Interviewer: The target is a branched-chain amino acid aminotransferase from Priestia, possibly one domain of it: MLKENVMKMLEEKQTAQDSIELYKDEIAYINEKELIFGGSVKETDSYTRFFDAYIERVNKETEEMIAEETPSNFLDKPLSFLKENMEEFAYIESPLFEMIGVEGVTLELDDVFRYYNVLLGLKVQKKWHDVIKTYLSEQINGGKFELSFNGNDGLWDINFALDGVQGFHEGMSIGEAYKLIYTFLFNLVAQTEK

The starting nanobody, numbered sequentially along its chain, is: QVQLVESGGGLVQPGGRLRLSCAASGFDIEYKNMQWYRQSPGTERELVAAISHDGSDIDYGDSVKGRFTISRDNAKTTVYLEMNSLKPEDTATYYCSARLYEFTYWGRGTQVTVSS

The two are predicted to dock like this:
């Protein structure tokens, strides 16, 4: 559950001296759920929280890895890197995505409709179908998403156009895109609680 | 398990018409974009047509625009390709596909042959 995972993260990161740096939406969640822990938080907008991620570039057609990327270098690249390299996708695994039940995130330029496509598996029970569909429909301009439940894995297969998410702009870095994707998905998962 | 099965291919004369079907099983196509591709011997696979899950976005390869029409019937879990004004260069194996999180799924294809 998101609540337990957020509490675990807070407990693991707290120190007697330093505030835990969190995104605005995480702080709002902590306040709304009245979560109590033995430290303090402060807001950040930095994608350096992804610096411990695993990132690879993969060829779409051959499915062979092109390179494993160092986050501190790769996240600074413009999102348009993916437009200039349409034969590739970028794949990320991160403790942040893991905390919200997201196995990994693929980011690519869609070959057909030419928007920045976000592809992920979400570990949420099938009973939350209408909540997930409604969130995607309401929060993505133009309603450009795909949704399918894989009963074998217990995962939602979700694809959506990043271009339709509030906060998107063409000048974003890849790191800023992952931050936007994370906060978008964090808010989705927060709605799959009672 | 995800499965895509194409049908409706065959031999037709230039200027003729065919209608291809792609029956999907193992997933609900209601929220999935679907595509038709084709491949001739000695060439790379090329996009023929694509349709978004709600039908609001449709794209065609340049060589088939105005002659081919993609459509979907989500209640029957089926995608169609109506092919008109067929030319010898349309001869190919036609594949239905869907892009899921980890994989692109492909049908086994249906052969279309346009010759006099």
């Amino acid at each position: 559950m998101l609540k337990e995972n957020v509490m675990k993260m807070l407990e693991e990161k707290q120190t007697a001296q330093d505030s835990i740096e969190l995104y605005k939406d995480e702080i709002a969640y902590i306040n709304e759920k009245e979560l109590i822990f033995g430290g303090s938080v402060k807001e950040t907008d930095s994608y350096t929280r992804f610096f411990d991620a695993y990132i690879e570039r993969v060829n779409k057609e051959t499915e062979e890895m092109i390179a494993e990327e160092t986050p501190s270098n790769f996240l600074d690249k413009p999102l348009s890197f993916l437009k200039e390299n349409m034969e590739e996708f970028a794949y990320i695994e991160s403790p942040l995505f893991e905390m919200i039940g997201v196995e990994g995130v693929t980011l690519e330029l869609d070959d057909v409709f030419r928007y920045y496509n976000v592809l992920l598996g979400l570990k949420v029970q099938k009973k939350w179908h209408d909540v997930i569909k409604t969130y995607l429909s309401e929060q993505i301009n133009g309603g450009k998403f795909e949704l399918s439940f894989n009963g074998n894995d217990g995962l939602w297969d979700i694809n959506f156009a990043l271009d339709g998410v509030q906060g998107f702009h063409e000048g974003m870095s890849i790191g800023e895109a992952y931050k936007l994707i994370y906060t978008f998905l964090f808010n989705l998962v927060a709605q799959t609680e009672k | 398990q995800v499965q895509l099965v194409e049908s409706g291919g065959g031999l037709v004369q230039p200027g003729g018409r065919l209608r291809l079907s792609c029956a999907a099983s193992g997933f609900d196509i209601e929220y999935k974009n679907m595509q038709w591709y084709r491949q001739s011997p000695g060439t790379e696979r090329e996009l023929v047509a694509a349709i978004s899950h709600d039908g609001s976005d449709i794209d065609y390869g340049d060589s088939v625009k105005g002659r081919f029409t993609i459509s979907r019937d989500n209640a029957k879990t089926t995608v169609y390709l109506e092919m008109n004004s067929l030319k010898p260069e349309d001869t190919a194996t036609y594949y239905c596909s869907a892009r899921l999180y980890e994989f692109t799924y492909w049908g086994r294809g249906t052969q279309v042959t346009v010759s006099s």

Designer: Every structure and outcome here comes from computed predictions, not measurements.

Interviewer: What happens to binding if we change the binder's Tyr31 to Phe and His53 to Lys?

Designer: Predicted binding gets much weaker. In CDR1, Tyr31 hydrogen-bonds to the target's Lys133, rests against Phe145 and Leu147, and pairs backbones with Leu147. In CDR2, His53 hydrogen-bonds to the target backbone at Gly143 and Phe145. The mutant cannot be placed reliably, and neither change can be blamed alone.

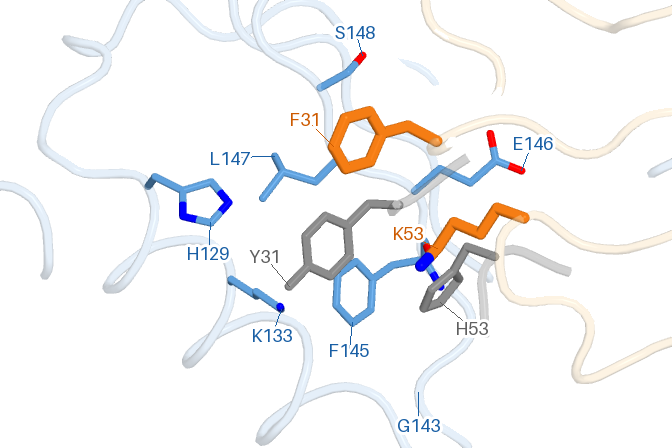
Tyr31 to Phe and His53 to Lys near the target's Lys133, Gly143 and Phe145, with old side chains gray, new ones orange and target residues blue. These views use one predicted model apiece and draw its polar contacts as dashes; only those that persist from model to model count as bonds in the text.

Interviewer: Does Leu100 to Ile loosen the binder's hold?

Designer: Yes, the predicted hold is reduced. This CDR3 leucine only grazes the target's Leu119 and Asp157, so its contacts explain little. The mutant's placement is uncertain; perhaps branching nearer the backbone disturbs the loop.

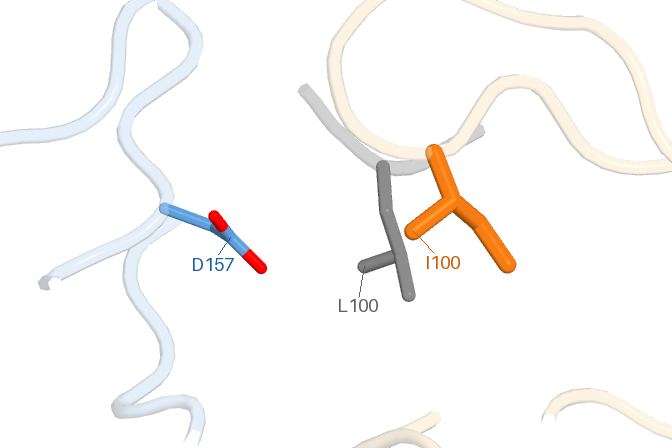
Leu100 to Ile beside the target's Asp157.

Interviewer: Can I order Tyr101 to Leu without losing binding?

Designer: No, binding is expected to drop. This CDR3 tyrosine hydrogen-bonds to the target's Gly104 backbone and lies across Leu119, Leu120, Gly121 and Asp157. Leucine gives no dependable arrangement, possibly because it is shorter and has no polar tip.

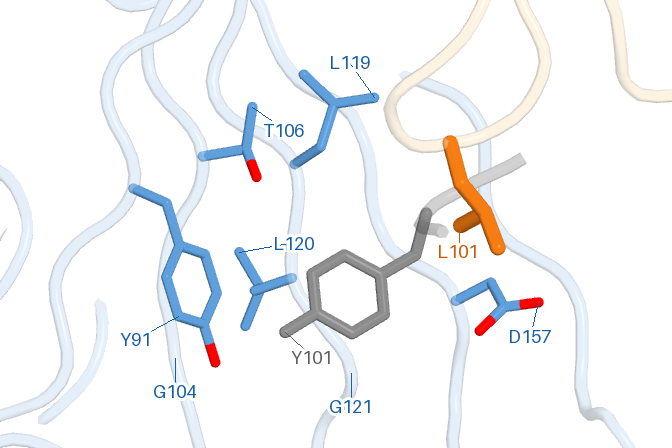
Tyr101 to Leu near the target's Gly104, Leu119 and Asp157.

Interviewer: Evaluate Arg99 to Lys: better, worse or equivalent?

Designer: A worse binder, by prediction. In CDR3, Arg99 forms a salt bridge with the target's Glu108, touches Leu119 and hydrogen-bonds through its backbone to Asn159. Lysine keeps the charge, yet the complex becomes uncertain, for reasons these contacts leave open.

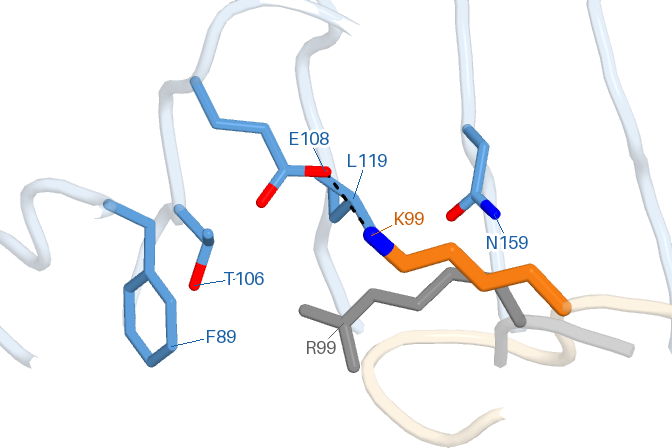
Arg99 to Lys near the target's Glu108, Leu119 and Asn159.

Interviewer: Does Tyr31 to Glu make the binder less effective?

Designer: Yes, far less effective in the prediction, with no trustworthy placement. Glutamate might seem a partner for the target's Lys133, but it probably cannot replace a ring lying against Phe145 and Leu147. The starting sequence remains the best design so far.

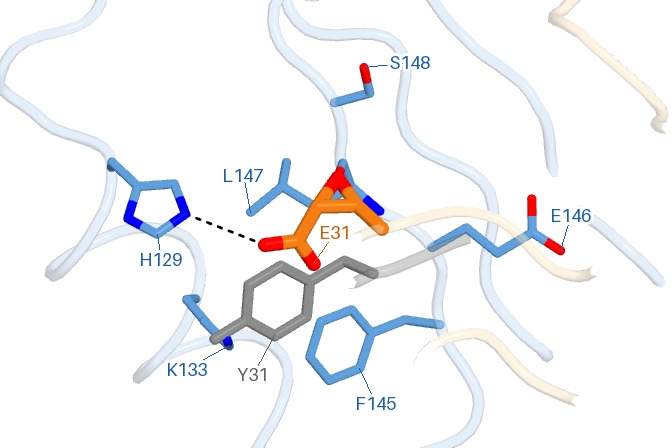
Tyr31 to Glu near the target's Lys133, Phe145 and Leu147.

Interviewer: What happens with His53 to Arg, Asp59 to Glu and Tyr101 to Arg together?

Designer: Predicted binding improves, so all three carry forward. Arg53 keeps both hydrogen bonds to the target backbone and now leans on Phe145. The longer Glu59, in CDR2, reaches the target's Val112 and Phe113, which aspartate only skimmed. Arg101 gives up the bond to the target's Gly104 but forms a salt bridge with Asp157. Any of these could contribute.

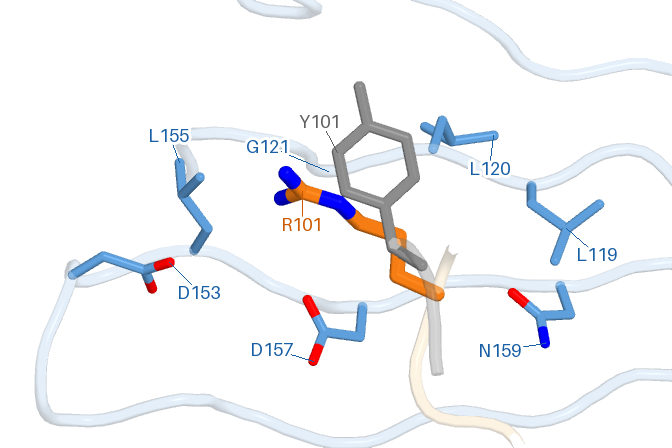
Tyr101 to Arg near the target's Leu120, Gly121 and Asp157.

Interviewer: Do Tyr31 to Thr, Lys32 to Tyr and Ile58 to Thr reduce the hold?

Designer: Yes, the predicted hold falls sharply, and no clear binding arrangement emerges. The binder loses the ring that sits against the target's His129, Lys133 and Leu147, along with Lys32's salt bridge to the target's Glu146. Ile58, in CDR2, hardly reaches the target. I suspect the ring, since replacing it alone was costly.

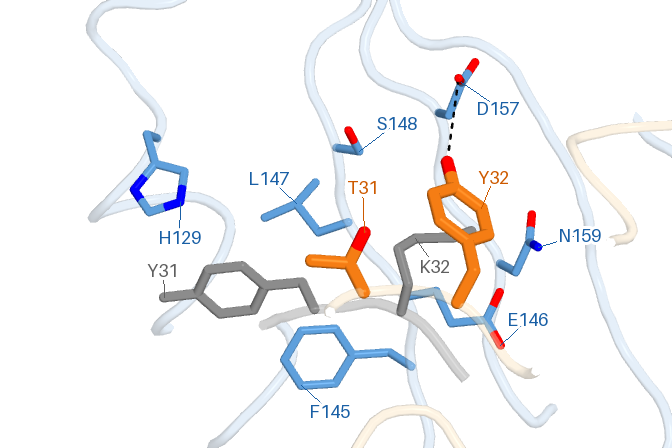
Tyr31 to Thr and Lys32 to Tyr near the target's His129, Glu146 and Leu147.

Interviewer: Can I order Arg99 to His with Phe103 to Asp and keep binding?

Designer: Yes, predicted binding holds about steady, though neither change is kept. His99 loses the salt bridge to the target's Glu108, while CDR3 position 103 goes from brushing the target's Glu63 to no lasting contact. That bridge appears dispensable here.

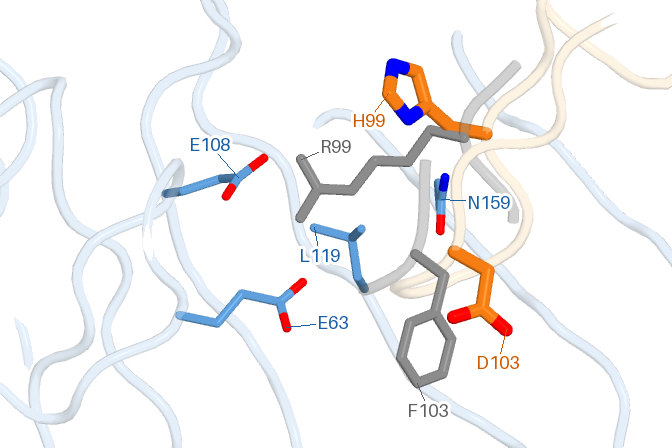
Arg99 to His and Phe103 to Asp near the target's Glu108 and Glu63.

Interviewer: Evaluate Asp57 to Leu with Arg101 to His.

Designer: A much worse binder in the prediction, with its position unresolved. In CDR2, Asp57 touches the target's Phe113 and forms a salt bridge with Lys144, while Arg101 bridges to the target's Asp157. Leucine is uncharged and histidine mostly neutral, so either change could be responsible.

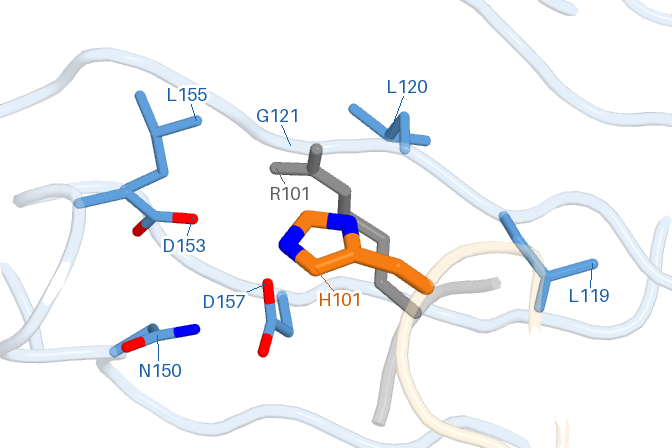
Arg101 to His near the target's Leu120, Gly121 and Asp157.

Interviewer: Does Lys32 to Gln make the binder less effective?

Designer: No, it is predicted to be more effective, and joins the best design so far. In CDR1, glutamine still lies against the target's Glu146, without the salt bridge. The backbones of binder residues 99 and 101 gain hydrogen bonds to the target's Asn159, so a neutral side chain may let CDR3 settle better.

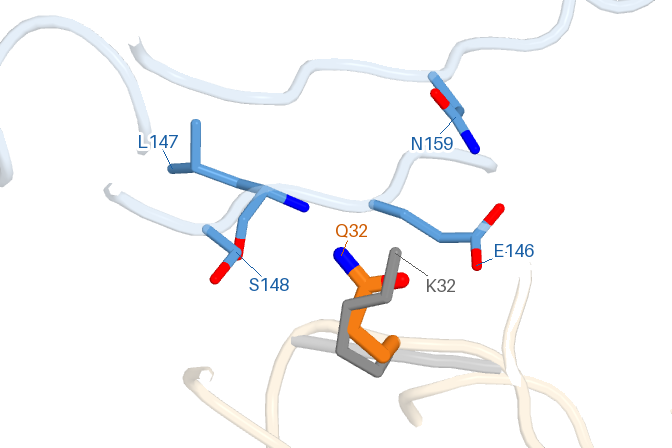
Lys32 to Gln near the target's Glu146, Leu147 and Asn159.

Interviewer: What happens if we go with Tyr31 to Ile, Gln32 to Phe and Arg53 to Tyr?

Designer: Predicted binding gets much weaker. Ile31 loses the backbone pairing with the target's Leu147 and only skims that surface, while Phe32 scarcely meets the target's Glu146. Tyr53 keeps the hydrogen bond to the target's Gly143 but not to Phe145. Together they seem to loosen the grip along this strand.

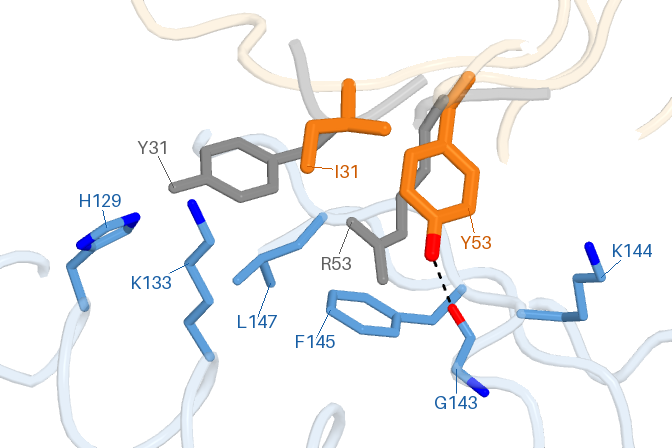
Tyr31 to Ile and Arg53 to Tyr near the target's Gly143, Phe145 and Leu147.

Interviewer: Do Arg53 to Met and Arg101 to Asn weaken the hold?

Designer: Yes, the predicted hold is greatly reduced, and the placement becomes unreliable. Methionine cannot offer Arg53's hydrogen bonds to the target backbone. Asparagine is short and neutral, whereas Arg101 now bridges to both Asp153 and Asp157 on the target. Either loss may matter.

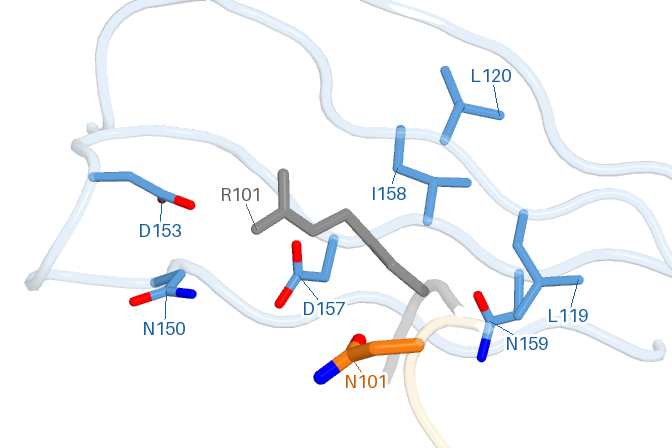
Arg101 to Asn near the target's Asp153, Asp157 and Asn159.

Interviewer: Can I order Asp28 to Pro, Ser52 to Asn and Arg101 to Lys without losing binding?

Designer: No, expect a large drop. Pro28 in CDR1 and Asn52 in CDR2 sit closer to the target's Ser148 and Phe113, respectively. Lys101 keeps both salt bridges but loses the target's Leu120, Gly121 and Asn159, and the binder's Tyr31 loses its backbone pairing. Keeping the charge seems insufficient, though the cause isn't isolated.

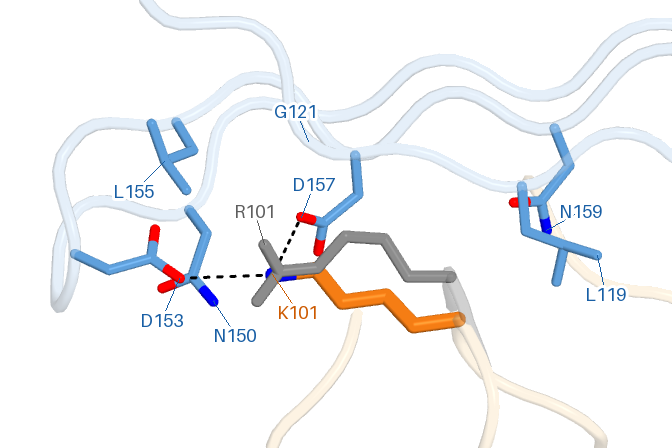
Arg101 to Lys near the target's Gly121, Asp153 and Asp157.

Interviewer: Evaluate Ile29 to Phe with Glu102 to Val.

Designer: A better binder, by prediction, and both changes stay. Position 29 in CDR1 makes no lasting target contact either way. In CDR3, Val102 settles against the target's Thr106, where glutamate only skirted Phe89, Thr106 and Leu119. A nonpolar side chain plausibly suits that largely greasy patch. The binder's Asp28 also gains a hydrogen bond to the target's Phe149 backbone, so Phe29 might help indirectly.

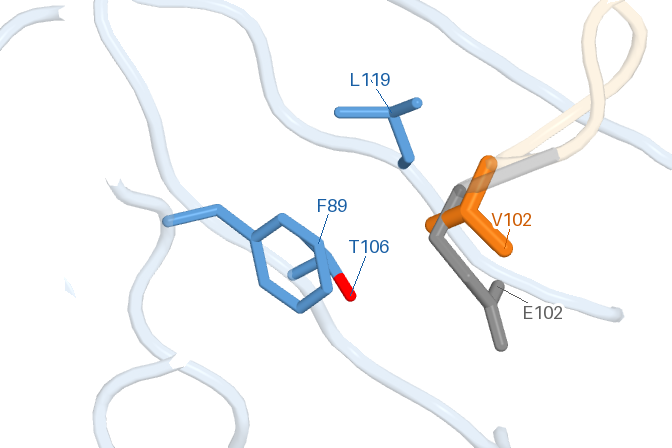
Glu102 to Val near the target's Phe89, Thr106 and Leu119.

Interviewer: Do Asp57 to Leu and Arg99 to Lys together make the binder less effective?

Designer: No, the prediction is more effective, and both carry forward. Leu57 gives up the salt bridge but lies against the target's Phe113 and Lys144, perhaps favoring the ring and lysine's hydrocarbon stem. Lys99 keeps the bridge to the target's Glu108. Both changes appeared in weaker mutants earlier, so context evidently matters.

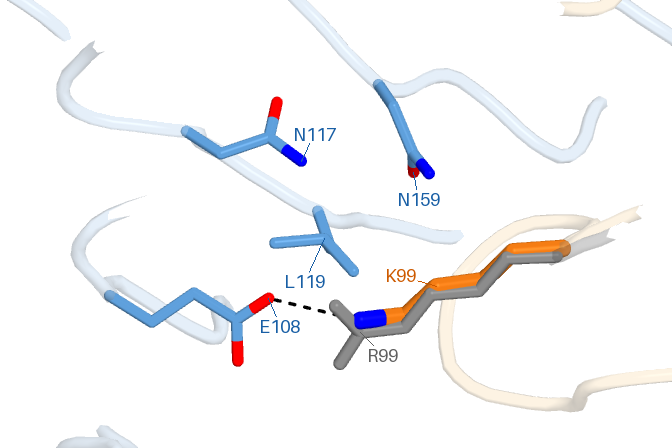
Arg99 to Lys near the target's Glu108 and Leu119.

Interviewer: What happens with Ile51 to Asn, Arg53 to Trp and Arg101 to Lys?

Designer: Predicted binding gets far weaker. CDR2 position 51 stays marginal to the interface. Trp53 keeps the hydrogen bond to the target's Phe145 but loses the one to Gly143. Lys101 forms a salt bridge with the target's Asp157 yet leaves Leu119, Leu120 and Gly121, again suggesting that arginine's broad, flat end matters.

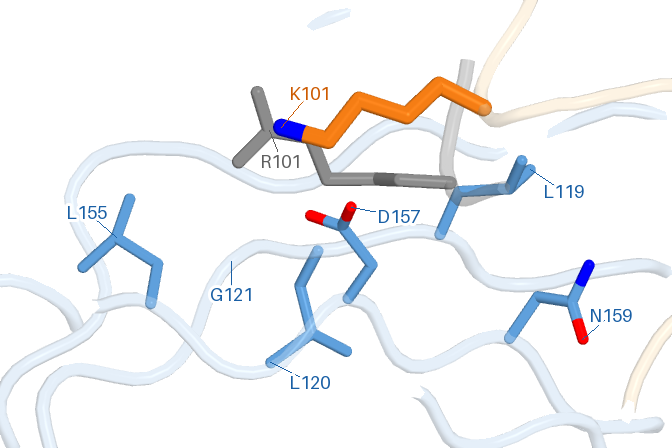
Arg101 to Lys near the target's Leu119, Leu120, Gly121 and Asp157.

Interviewer: Do Ala50 to Asn and Val102 to Met reduce the hold?

Designer: Yes, severely in the prediction, with no convincing placement. Ala50 in CDR2 sits against the target's Phe113, and Val102 now against the target's Leu119. Both replacements are larger, so crowding at either spot is plausible.

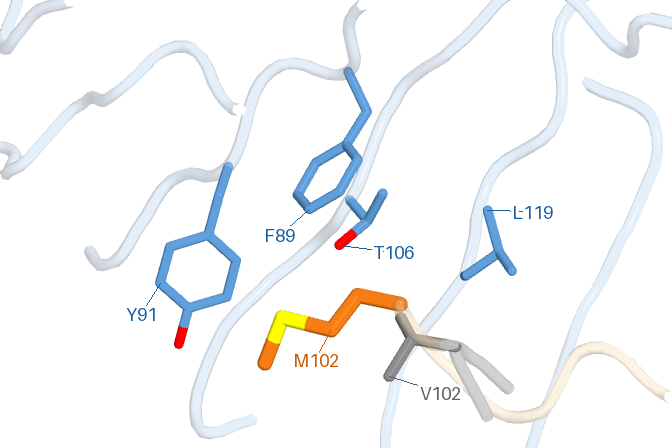
Val102 to Met near the target's Phe89, Thr106 and Leu119.

Interviewer: Can I order Gln32 to Lys with Arg101 to Tyr and keep binding?

Designer: No, predicted binding drops steeply with these starting residues restored. Lys32 regains the salt bridge to the target's Glu146 but loses the hydrogen bond glutamine now makes to the Leu147 backbone. Tyr101 hydrogen-bonds to the target's Thr106 and still touches Leu119 and Leu120, but loses Gly121, Asp157 and Asn159. The new contacts apparently don't compensate.

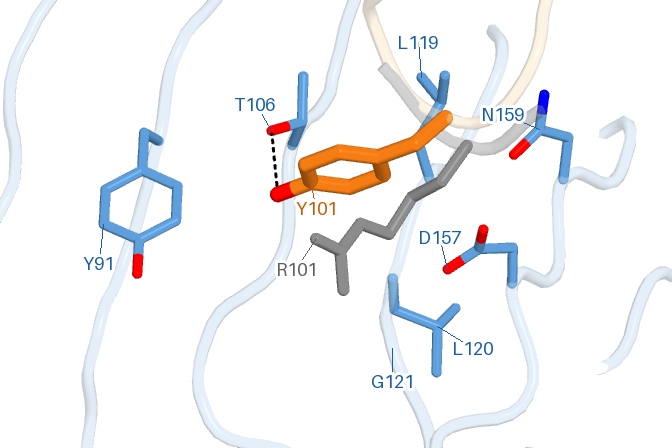
Arg101 to Tyr near the target's Thr106, Leu119 and Asp157.

Interviewer: Which design comes out best overall?

Designer: The one carrying Phe29, Gln32, Arg53, Leu57, Glu59, Lys99, Arg101 and Val102. It has a confidently modelled interface and is predicted to bind far better than the start: QVQLVESGGGLVQPGGRLRLSCAASGFDFEYQNMQWYRQSPGTERELVAAISRDGSLIEYGDSVKGRFTISRDNAKTTVYLEMNSLKPEDTATYYCSAKLRVFTYWGRGTQVTVSS

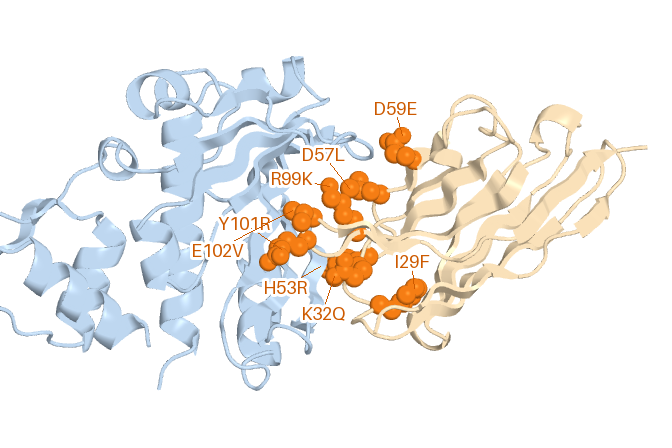
The final complex, with the target pale blue, the binder pale orange and side chains that differ from the start as orange spheres.

Interviewer: What does this target want from a binder?

Designer: The predictions favor a grip along the target's backbone from Gly143 to Phe149. On the binder, that means tyrosine at 31, pairing with the target's Leu147 and covering His129, Lys133 and Phe145, neutral glutamine at 32, and arginine at 53, bonding to the target's Gly143 and Phe145.

Around the target's Val112 and Phe113, they favor close contact from the binder's Leu47, small Ala50, Leu57 and Glu59. In CDR3 they favor leucine at 100, a compact nonpolar residue at 102, and arginine at 101, spanning the target's Leu119 to Gly121 and Asp157. The binder's Lys99 pairs with the target's Glu108, though that bridge looks less essential.

They disfavor replacing Tyr31, Arg53 or Arg101, or enlarging 50 and 102 together, although most of that evidence comes from combined changes. Avoid choosing residues by charge alone: two of the predicted improvements come with a salt bridge given up.